# Minibinder mutations against bacterial PxpB

The target was the bacterial 5-oxoprolinase subunit PxpB.

Target sequence: MYNEFKIISETSLLLYLAPPISMQNQRLCYALNEELKNKAHIKEVVVGMNSVYVLTSDLNYKELLDLQSELNELIKYIKPLELNGKLVEIAVDYGGDLGLDLKVIAKAKGMSMSEFAKLHAEPIYDVYFIGFQPGFAYLGGLDIRLHTPRLSTPRLKIPAGSVGIGGAQTGIYPYQSPGGWNIIGNTKTKLFDINSDEPSLLKAGDKLKFVINSIKERL

Starting binder sequence: MDYRDKLDAEIADILEEFLRSDAFEDEVGFDLDGYEANSTVDVEGKYLFIRYIDEDGDDMTAILPVAALYIGAFQFGVYPVEELERKVAERLS

Predicted complex (target, then binder):
Amino acid sequence: MYNEFKIISETSLLLYLAPPISMQNQRLCYALNEELKNKAHIKEVVVGMNSVYVLTSDLNYKELLDLQSELNELIKYIKPLELNGKLVEIAVDYGGDLGLDLKVIAKAKGMSMSEFAKLHAEPIYDVYFIGFQPGFAYLGGLDIRLHTPRLSTPRLKIPAGSVGIGGAQTGIYPYQSPGGWNIIGNTKTKLFDINSDEPSLLKAGDKLKFVINSIKERL
Amino acid sequence: MDYRDKLDAEIADILEEFLRSDAFEDEVGFDLDGYEANSTVDVEGKYLFIRYIDEDGDDMTAILPVAALYIGAFQFGVYPVEELERKVAERLS
């Protein structure tokens, strides 16, 4: 059930775009967000991975069906939107106690820790969206050579600021939490503050550049 | 759970099922059922708060956007959209 909004509660509609996850699909989601965020009867729009969630005001069933039909018509001619987000530079301390997995995964890939860190920091990453951990940006642009499967047993206490790789994804844990990603470094940059007017430092459409602050060869 | 009273019934059911799913545990590394006796779940505004005591005895808080959890539940296949759409149509029509 792809490519059309579905009524999933008295106040919610969900669009899921057909796989695969792609920047083209994300740009369609961005375009929908811009079109819908100030629309009558819509209280909130949230862009996810290949998806758009819409929270409505209280509507009767006919009004909800009318809104659904209107949104599904909009999908037919919506054009991808490239967001003009900010560039955020994130200083990273690679390796050491706060980058526990870097040495092992670099060795497994036939690289030095320095070579791995340089390849990880080289791209300007796209922020696809903020995931279900607040301030946790899902990034596009990880070099295929650095793709590393998630840990089979997740860690219970991943420190705030941990930079990790899980499969084809890289990102930063915004606060201490459990997690299954391989941890390659740490940043002191604060990614989320619940008490701020804008709690997340990063948002969909931003660009992210990792800057090597240090590379620690020893655990 | 107190958080269910602050959500639409369908949303509460979806979130409850997702939060207890293997998919959520695999993605987050947190087993809600394993901490149930020492945890609380609450909703404040747009966020769900899971407060628990970890294995070291430290107070922990996970803060999760409700809408992102909802999208995650469908993205990881925990709750089929077609079934939910049908249930809503039956109840509201």

All structures and mutation effects were inferred from a model's predictions, not measured.

## Asp54Glu + Glu82Leu

In the starting binder, Asp54 formed a salt bridge with target Lys157, and Glu82 hydrogen-bonded to the backbone of target Met1. With glutamate and leucine in their places, the mutant was predicted to bind worse and was dropped. The model could not place it reliably, so neither mutation could be singled out.

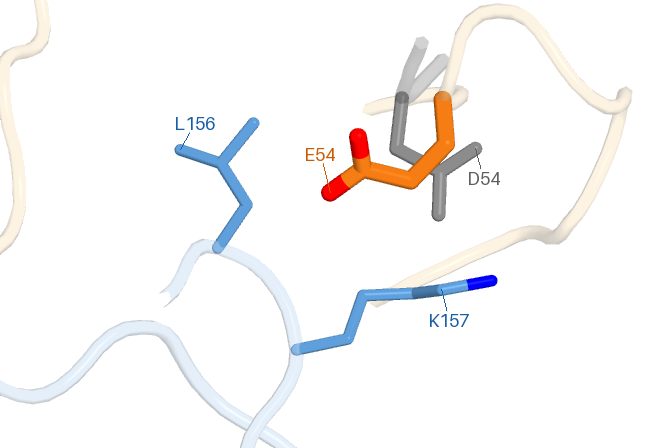
Asp54Glu is shown by target Leu156 and Lys157, with the old side chain gray, the new one orange and target residues blue. Only one of the repeated predictions is pictured each time, with dashes for its possible hydrogen bonds; the text follows the consensus of the predictions, so the two can differ.

## Gln75Leu

Leucine replaced binder Gln75, a helix residue lying against target Tyr16 and Met49. Predicted binding was about the same, so the starting design was retained. Leucine touched both residues too, suggesting that this packing did not require an amide.

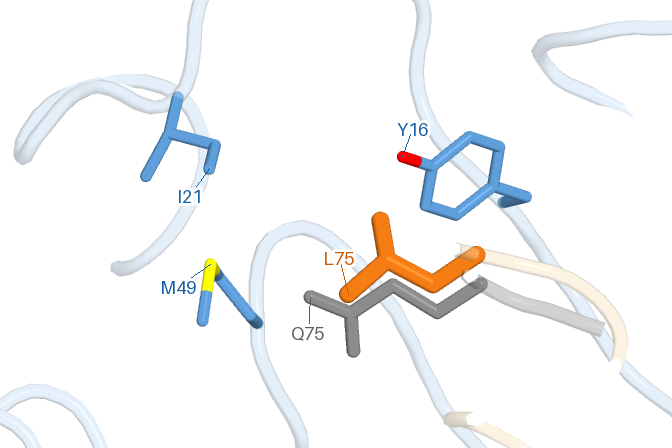
Gln75Leu is shown with target Tyr16, Ile21 and Met49.

## Tyr70Gln

Binder Tyr70, in the same helix, contacted target Ile8 and Tyr53 and hydrogen-bonded to the Ile8 backbone. The glutamine mutant was expected to be a far weaker binder and was set aside. It had no dependable pose, but a smaller, polar side chain plausibly suited this hydrophobic patch poorly.

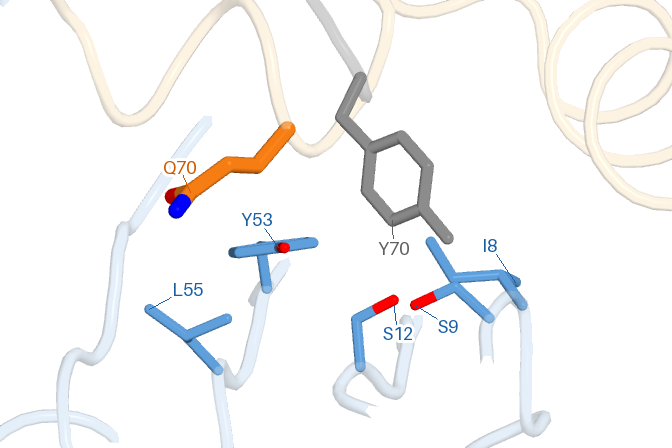
Tyr70Gln is shown with target Ile8, Ser9, Ser12, Tyr53 and Leu55.

## Pro65Asn

Binder Pro65 sat in a strand against target loop residues Phe132 and Pro134. With asparagine there, the modelled interface improved, making this the best design so far. Asn65 kept both contacts, hydrogen-bonded to the backbone of target Gly131 and formed a backbone-to-backbone hydrogen bond with Phe132. Proline lacks a backbone NH, so gaining one along with a small polar side chain probably helped the strand pair with the loop.

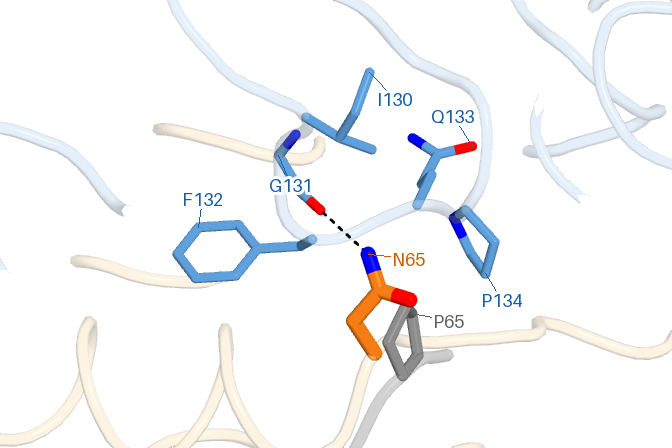
Pro65Asn is shown along target Ile130, Gly131, Phe132, Gln133 and Pro134.

## Tyr70Met

In the Asn65 design, binder Tyr70 rested against target Tyr53. The methionine mutant was predicted to bind more tightly and was carried forward. Met70 kept that contact, while binder Asp8 regained a hydrogen bond to target Thr11 and binder Asn65 lost its bond to target Gly131. Given the glutamine result, the position appeared to need nonpolar packing more than an aromatic ring.

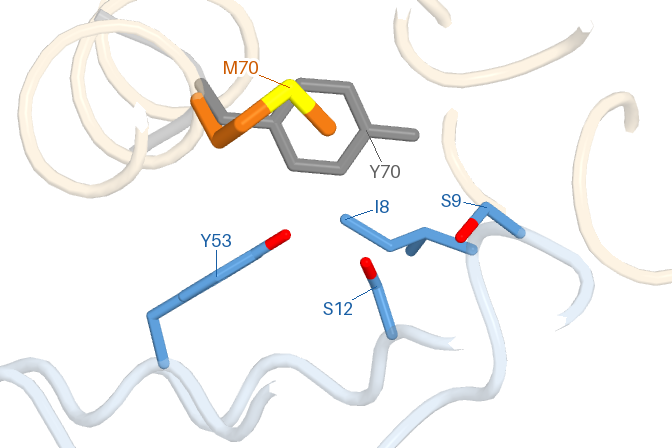
Tyr70Met is shown with target Ile8, Ser9, Ser12 and Tyr53.

## Glu55Gln + Asp58Tyr

Binder Glu55 lay against target Leu156, and binder Asp58 formed a salt bridge with target Lys157. Changing them to glutamine and tyrosine made little difference to predicted binding, and the pair was not kept. Gln55 still met Leu156, whereas Tyr58 only grazed Lys157. The binder's nearby Asp54 and Asp56 may have made that salt bridge dispensable.

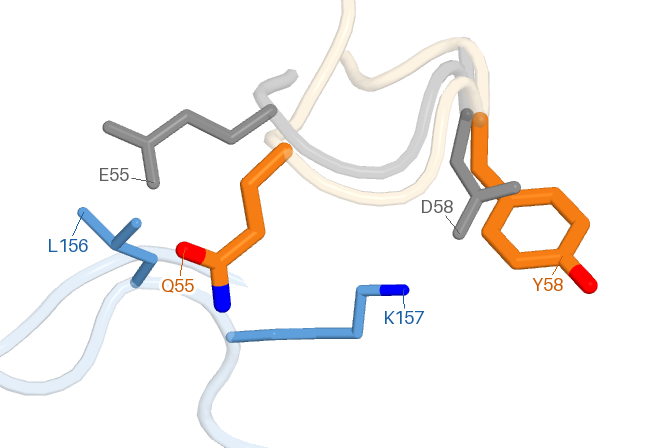
Glu55Gln and Asp58Tyr are shown with target Leu156 and Lys157.

## Val28Ile

Binder Val28, a helix residue touching target Phe132, was enlarged to isoleucine. The modelled interface was essentially as good as before, and valine stayed. Ile28 also reached target Gln133, and binder Phe24 joined the packing around Phe132, but the added contacts brought no evident benefit.

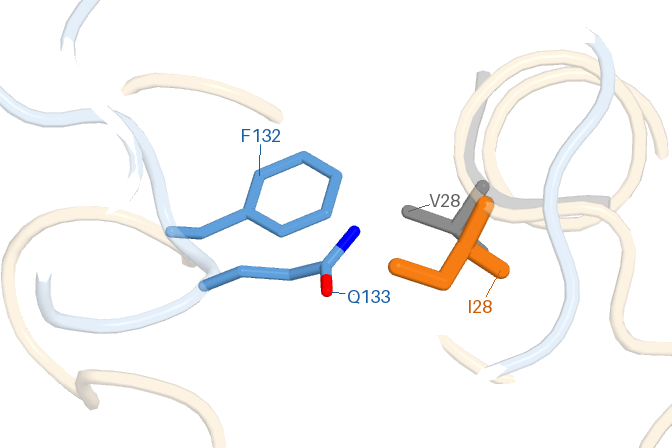
Val28Ile is shown with target Phe132 and Gln133.

## Leu84Ala

Leu84, in the binder's C-terminal helix, leaned on Ile8 in a target strand. Trimmed to alanine, the mutant was expected to be a far stronger binder and became the best design so far. Ala84 still touched Ile8. Elsewhere, binder Ile11 met target Ser9, and binder Phe30 and Tyr35 reached target Leu156. Removing bulk may have let the whole binder settle more favorably.

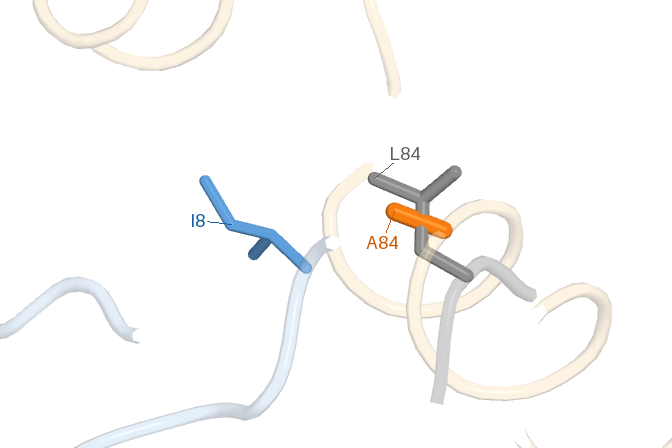
Leu84Ala is shown beside target Ile8.

## Gly29Val + Met60Lys

Binder loop residue Gly29 lightly brushed target Pro154, Arg155, Leu156, Pro178 and Gly179, while binder Met60 lay against target Lys157 and Gln176. With valine and lysine substituted, the mutant was about as likely to bind, by the model, and was not adopted. Val29 contacted Pro154, but Lys60 scarcely reached Gln176. A gain and a loss may have cancelled, though neither mutation was tried alone.

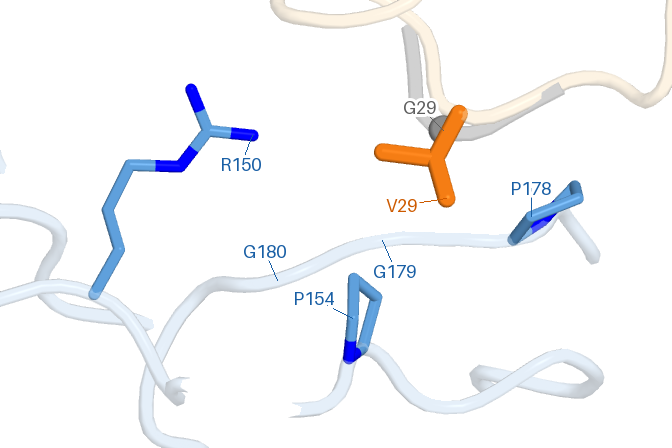
Gly29Val is shown with target Arg150, Pro154, Pro178, Gly179 and Gly180.

## Tyr35Ile + Asn65Ile

Isoleucine replaced both binder Tyr35, which touched target Leu156, and binder Asn65, whose backbone bonded to that of target Phe132. The mutant was predicted to bind far more weakly and was discarded. No reliable pose emerged. A β-branched residue at position 65 might have hindered backbone pairing, but the loss of Tyr35 could also have been responsible.

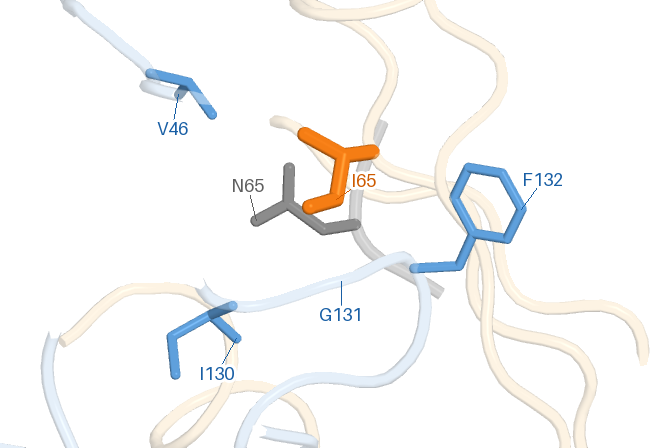
Asn65Ile is overlaid on the earlier design's pose, with target Val46, Ile130, Gly131 and Phe132.

## Gln75Glu

Binder Gln75 now contacted target Tyr16 through packing and a backbone hydrogen bond. With glutamate, the modelled interface deteriorated sharply, so glutamine remained. The mutant's placement was too uncertain to assign contacts. Since leucine had been tolerated earlier, the likely problem was a negative charge against a largely nonpolar surface.

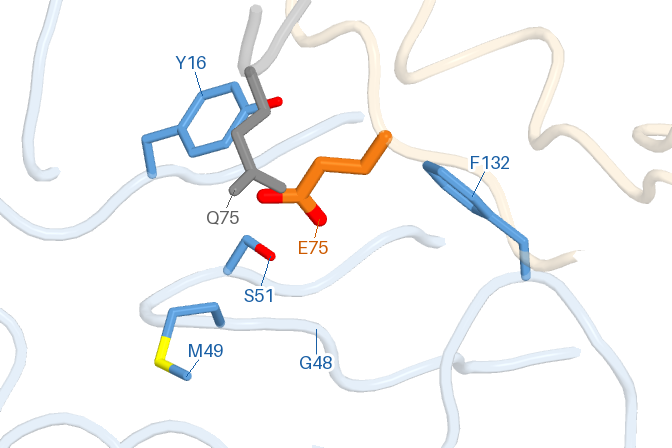
Gln75Glu is overlaid on the earlier design's pose, with target Tyr16, Gly48, Met49, Ser51 and Phe132.

## Glu55Tyr

Binder Glu55, in a loop against target Leu156, was changed to tyrosine. By the model, this mutant was much less likely to bind, and it was dropped. Tyr55 found no consistent partner, binder Tyr35 and Tyr52 lost their contacts with Leu156, and binder Tyr47 left target Ile194. Glutamine had been tolerated here in a double mutant, so the ring's bulk was a likelier cause than the lost charge.

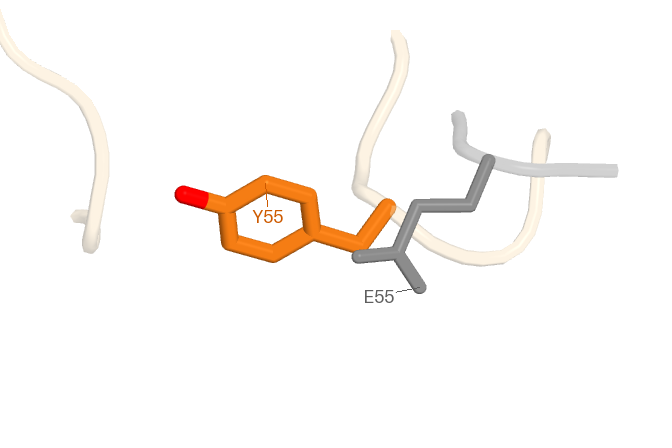
Glu55Tyr is shown with the old binder overlaid on the new pose and no target residue near enough to draw.

## Val88Asn

Val88, in the binder's C-terminal helix, sat against target Ile7 and Ser9. The asparagine mutant was predicted to bind far worse and was rejected. Asn88 touched target Tyr61 instead, and binder Asp8 and Ile11 lost their contacts with target Thr11 and Ser9, respectively. A compact nonpolar side chain probably helped seat this helix.

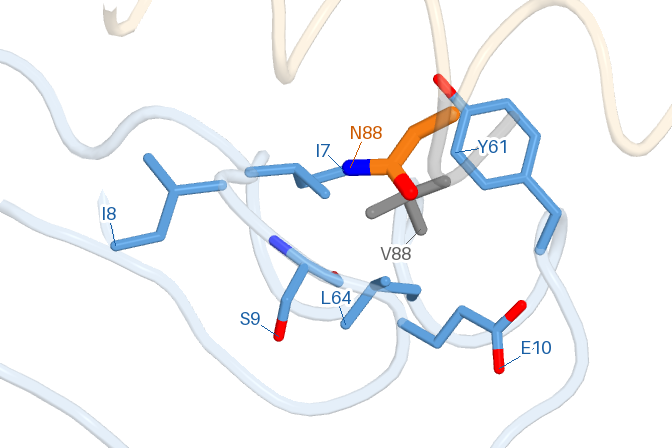
Val88Asn is shown with target Ile7, Ile8, Ser9, Glu10, Tyr61 and Leu64.

## Leu92Lys

One turn along, binder Leu92 contacted target Glu10 and Tyr61. With lysine there, the mutant was expected to be a weaker binder, so leucine was retained. Lys92 kept both contacts and added a hydrogen bond to the backbone of target Leu59. Losses elsewhere, including binder Val28 against target Phe132, may have outweighed that bond.

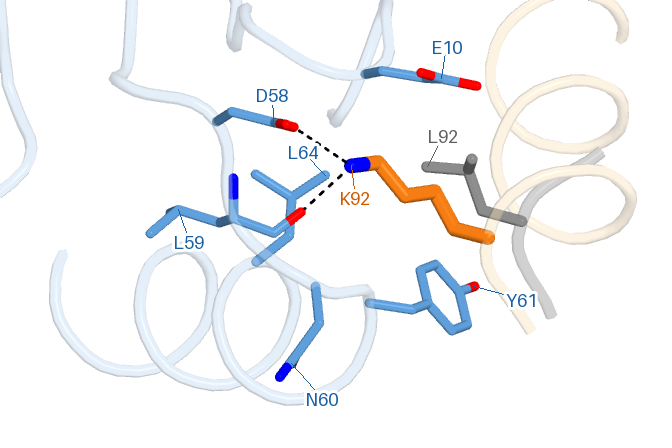
Leu92Lys is shown with target Glu10, Asp58, Leu59, Asn60, Tyr61 and Leu64.

## Tyr47Ala + Ile63Met

Binder Tyr47 covered target Pro134, Phe192 and Ile194, while binder Ile63 touched target Pro134 and Tyr175 and made a backbone hydrogen bond to the latter. Substituting alanine and methionine left predicted binding roughly unchanged, and neither was carried forward. Ala47 had no lasting contact, whereas Met63 preserved isoleucine's interactions. Either the tyrosine contributed little or methionine compensated for it.

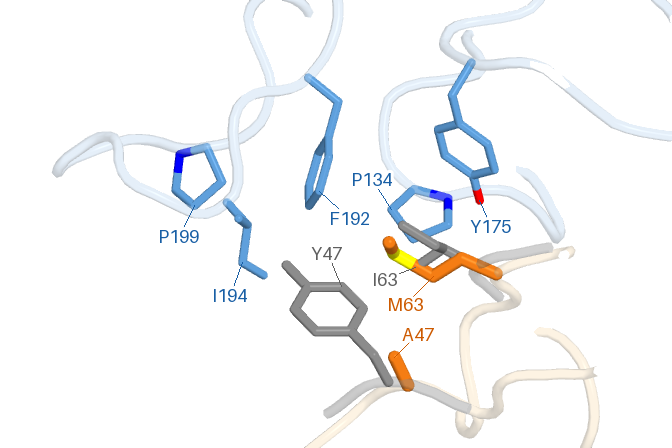
Tyr47Ala and Ile63Met are shown with target Pro134, Tyr175, Phe192, Ile194 and Pro199.

## Ala62Leu + Ala68Met

Binder strand residue Ala62 touched target Pro178, and binder helix residue Ala68 touched target Phe132. When they became leucine and methionine, the modelled interface improved, and both were kept. Leu62 made only glancing contacts, while Met68 reached target Gly48, Phe129, Gly131 and Phe132. Methionine may have filled spare room beside the glycines, but its effect was not separated from leucine's.

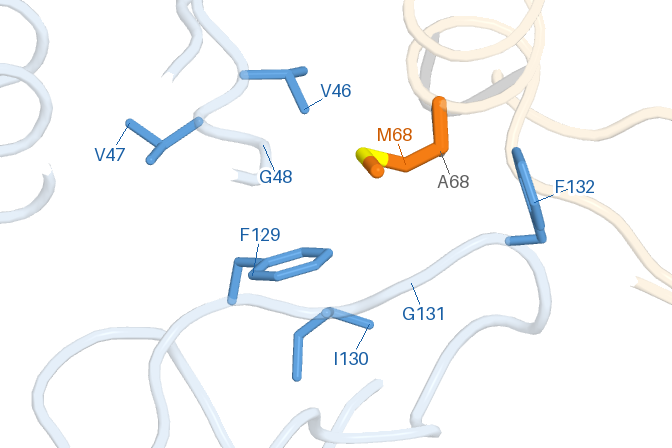
Ala68Met is shown with target Val46, Val47, Gly48, Phe129, Ile130, Gly131 and Phe132.

## The final design and what the predictions favored

The best design overall carried Ala62Leu + Pro65Asn + Ala68Met + Tyr70Met + Leu84Ala and was predicted to bind far better than the start, with a confidently modelled interface.

Final binder sequence: MDYRDKLDAEIADILEEFLRSDAFEDEVGFDLDGYEANSTVDVEGKYLFIRYIDEDGDDMTLILNVAMLMIGAFQFGVYPVEEAERKVAERLS

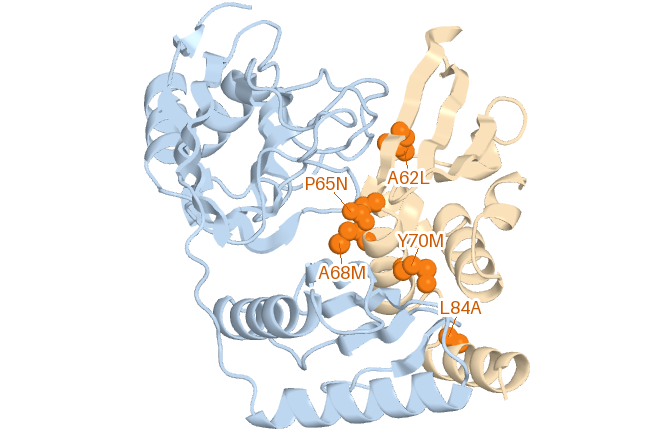
The final complex is shown with the target pale blue, the binder pale orange and side chains that differ from the start as orange spheres.

Around target Phe132, the predictions favored a largely hydrophobic enclosure, supplied by binder Phe18, Val28, Leu64, Leu69 and Met68 (introduced together with Leu62), plus backbone pairing from Asn65. Binder Asp54, Asp56 and Asp58 complemented target Lys157, although Asp58 appeared replaceable.

Along the target's strands, the model preferred nonpolar side chains of fitting size: methionine at binder position 70 against target Tyr53, alanine at 84 against target Ile8, and valine at 88 against target Ile7 and Ser9. It also favored leucine at 92 beside target Tyr61 and an uncharged residue at 75 beside target Tyr16.

The binder changes to avoid, by these predictions, were polar amides at 70 and 88, a negative charge at 75, lysine at 92, a bulky ring at 55 and a return to leucine's bulk at 84.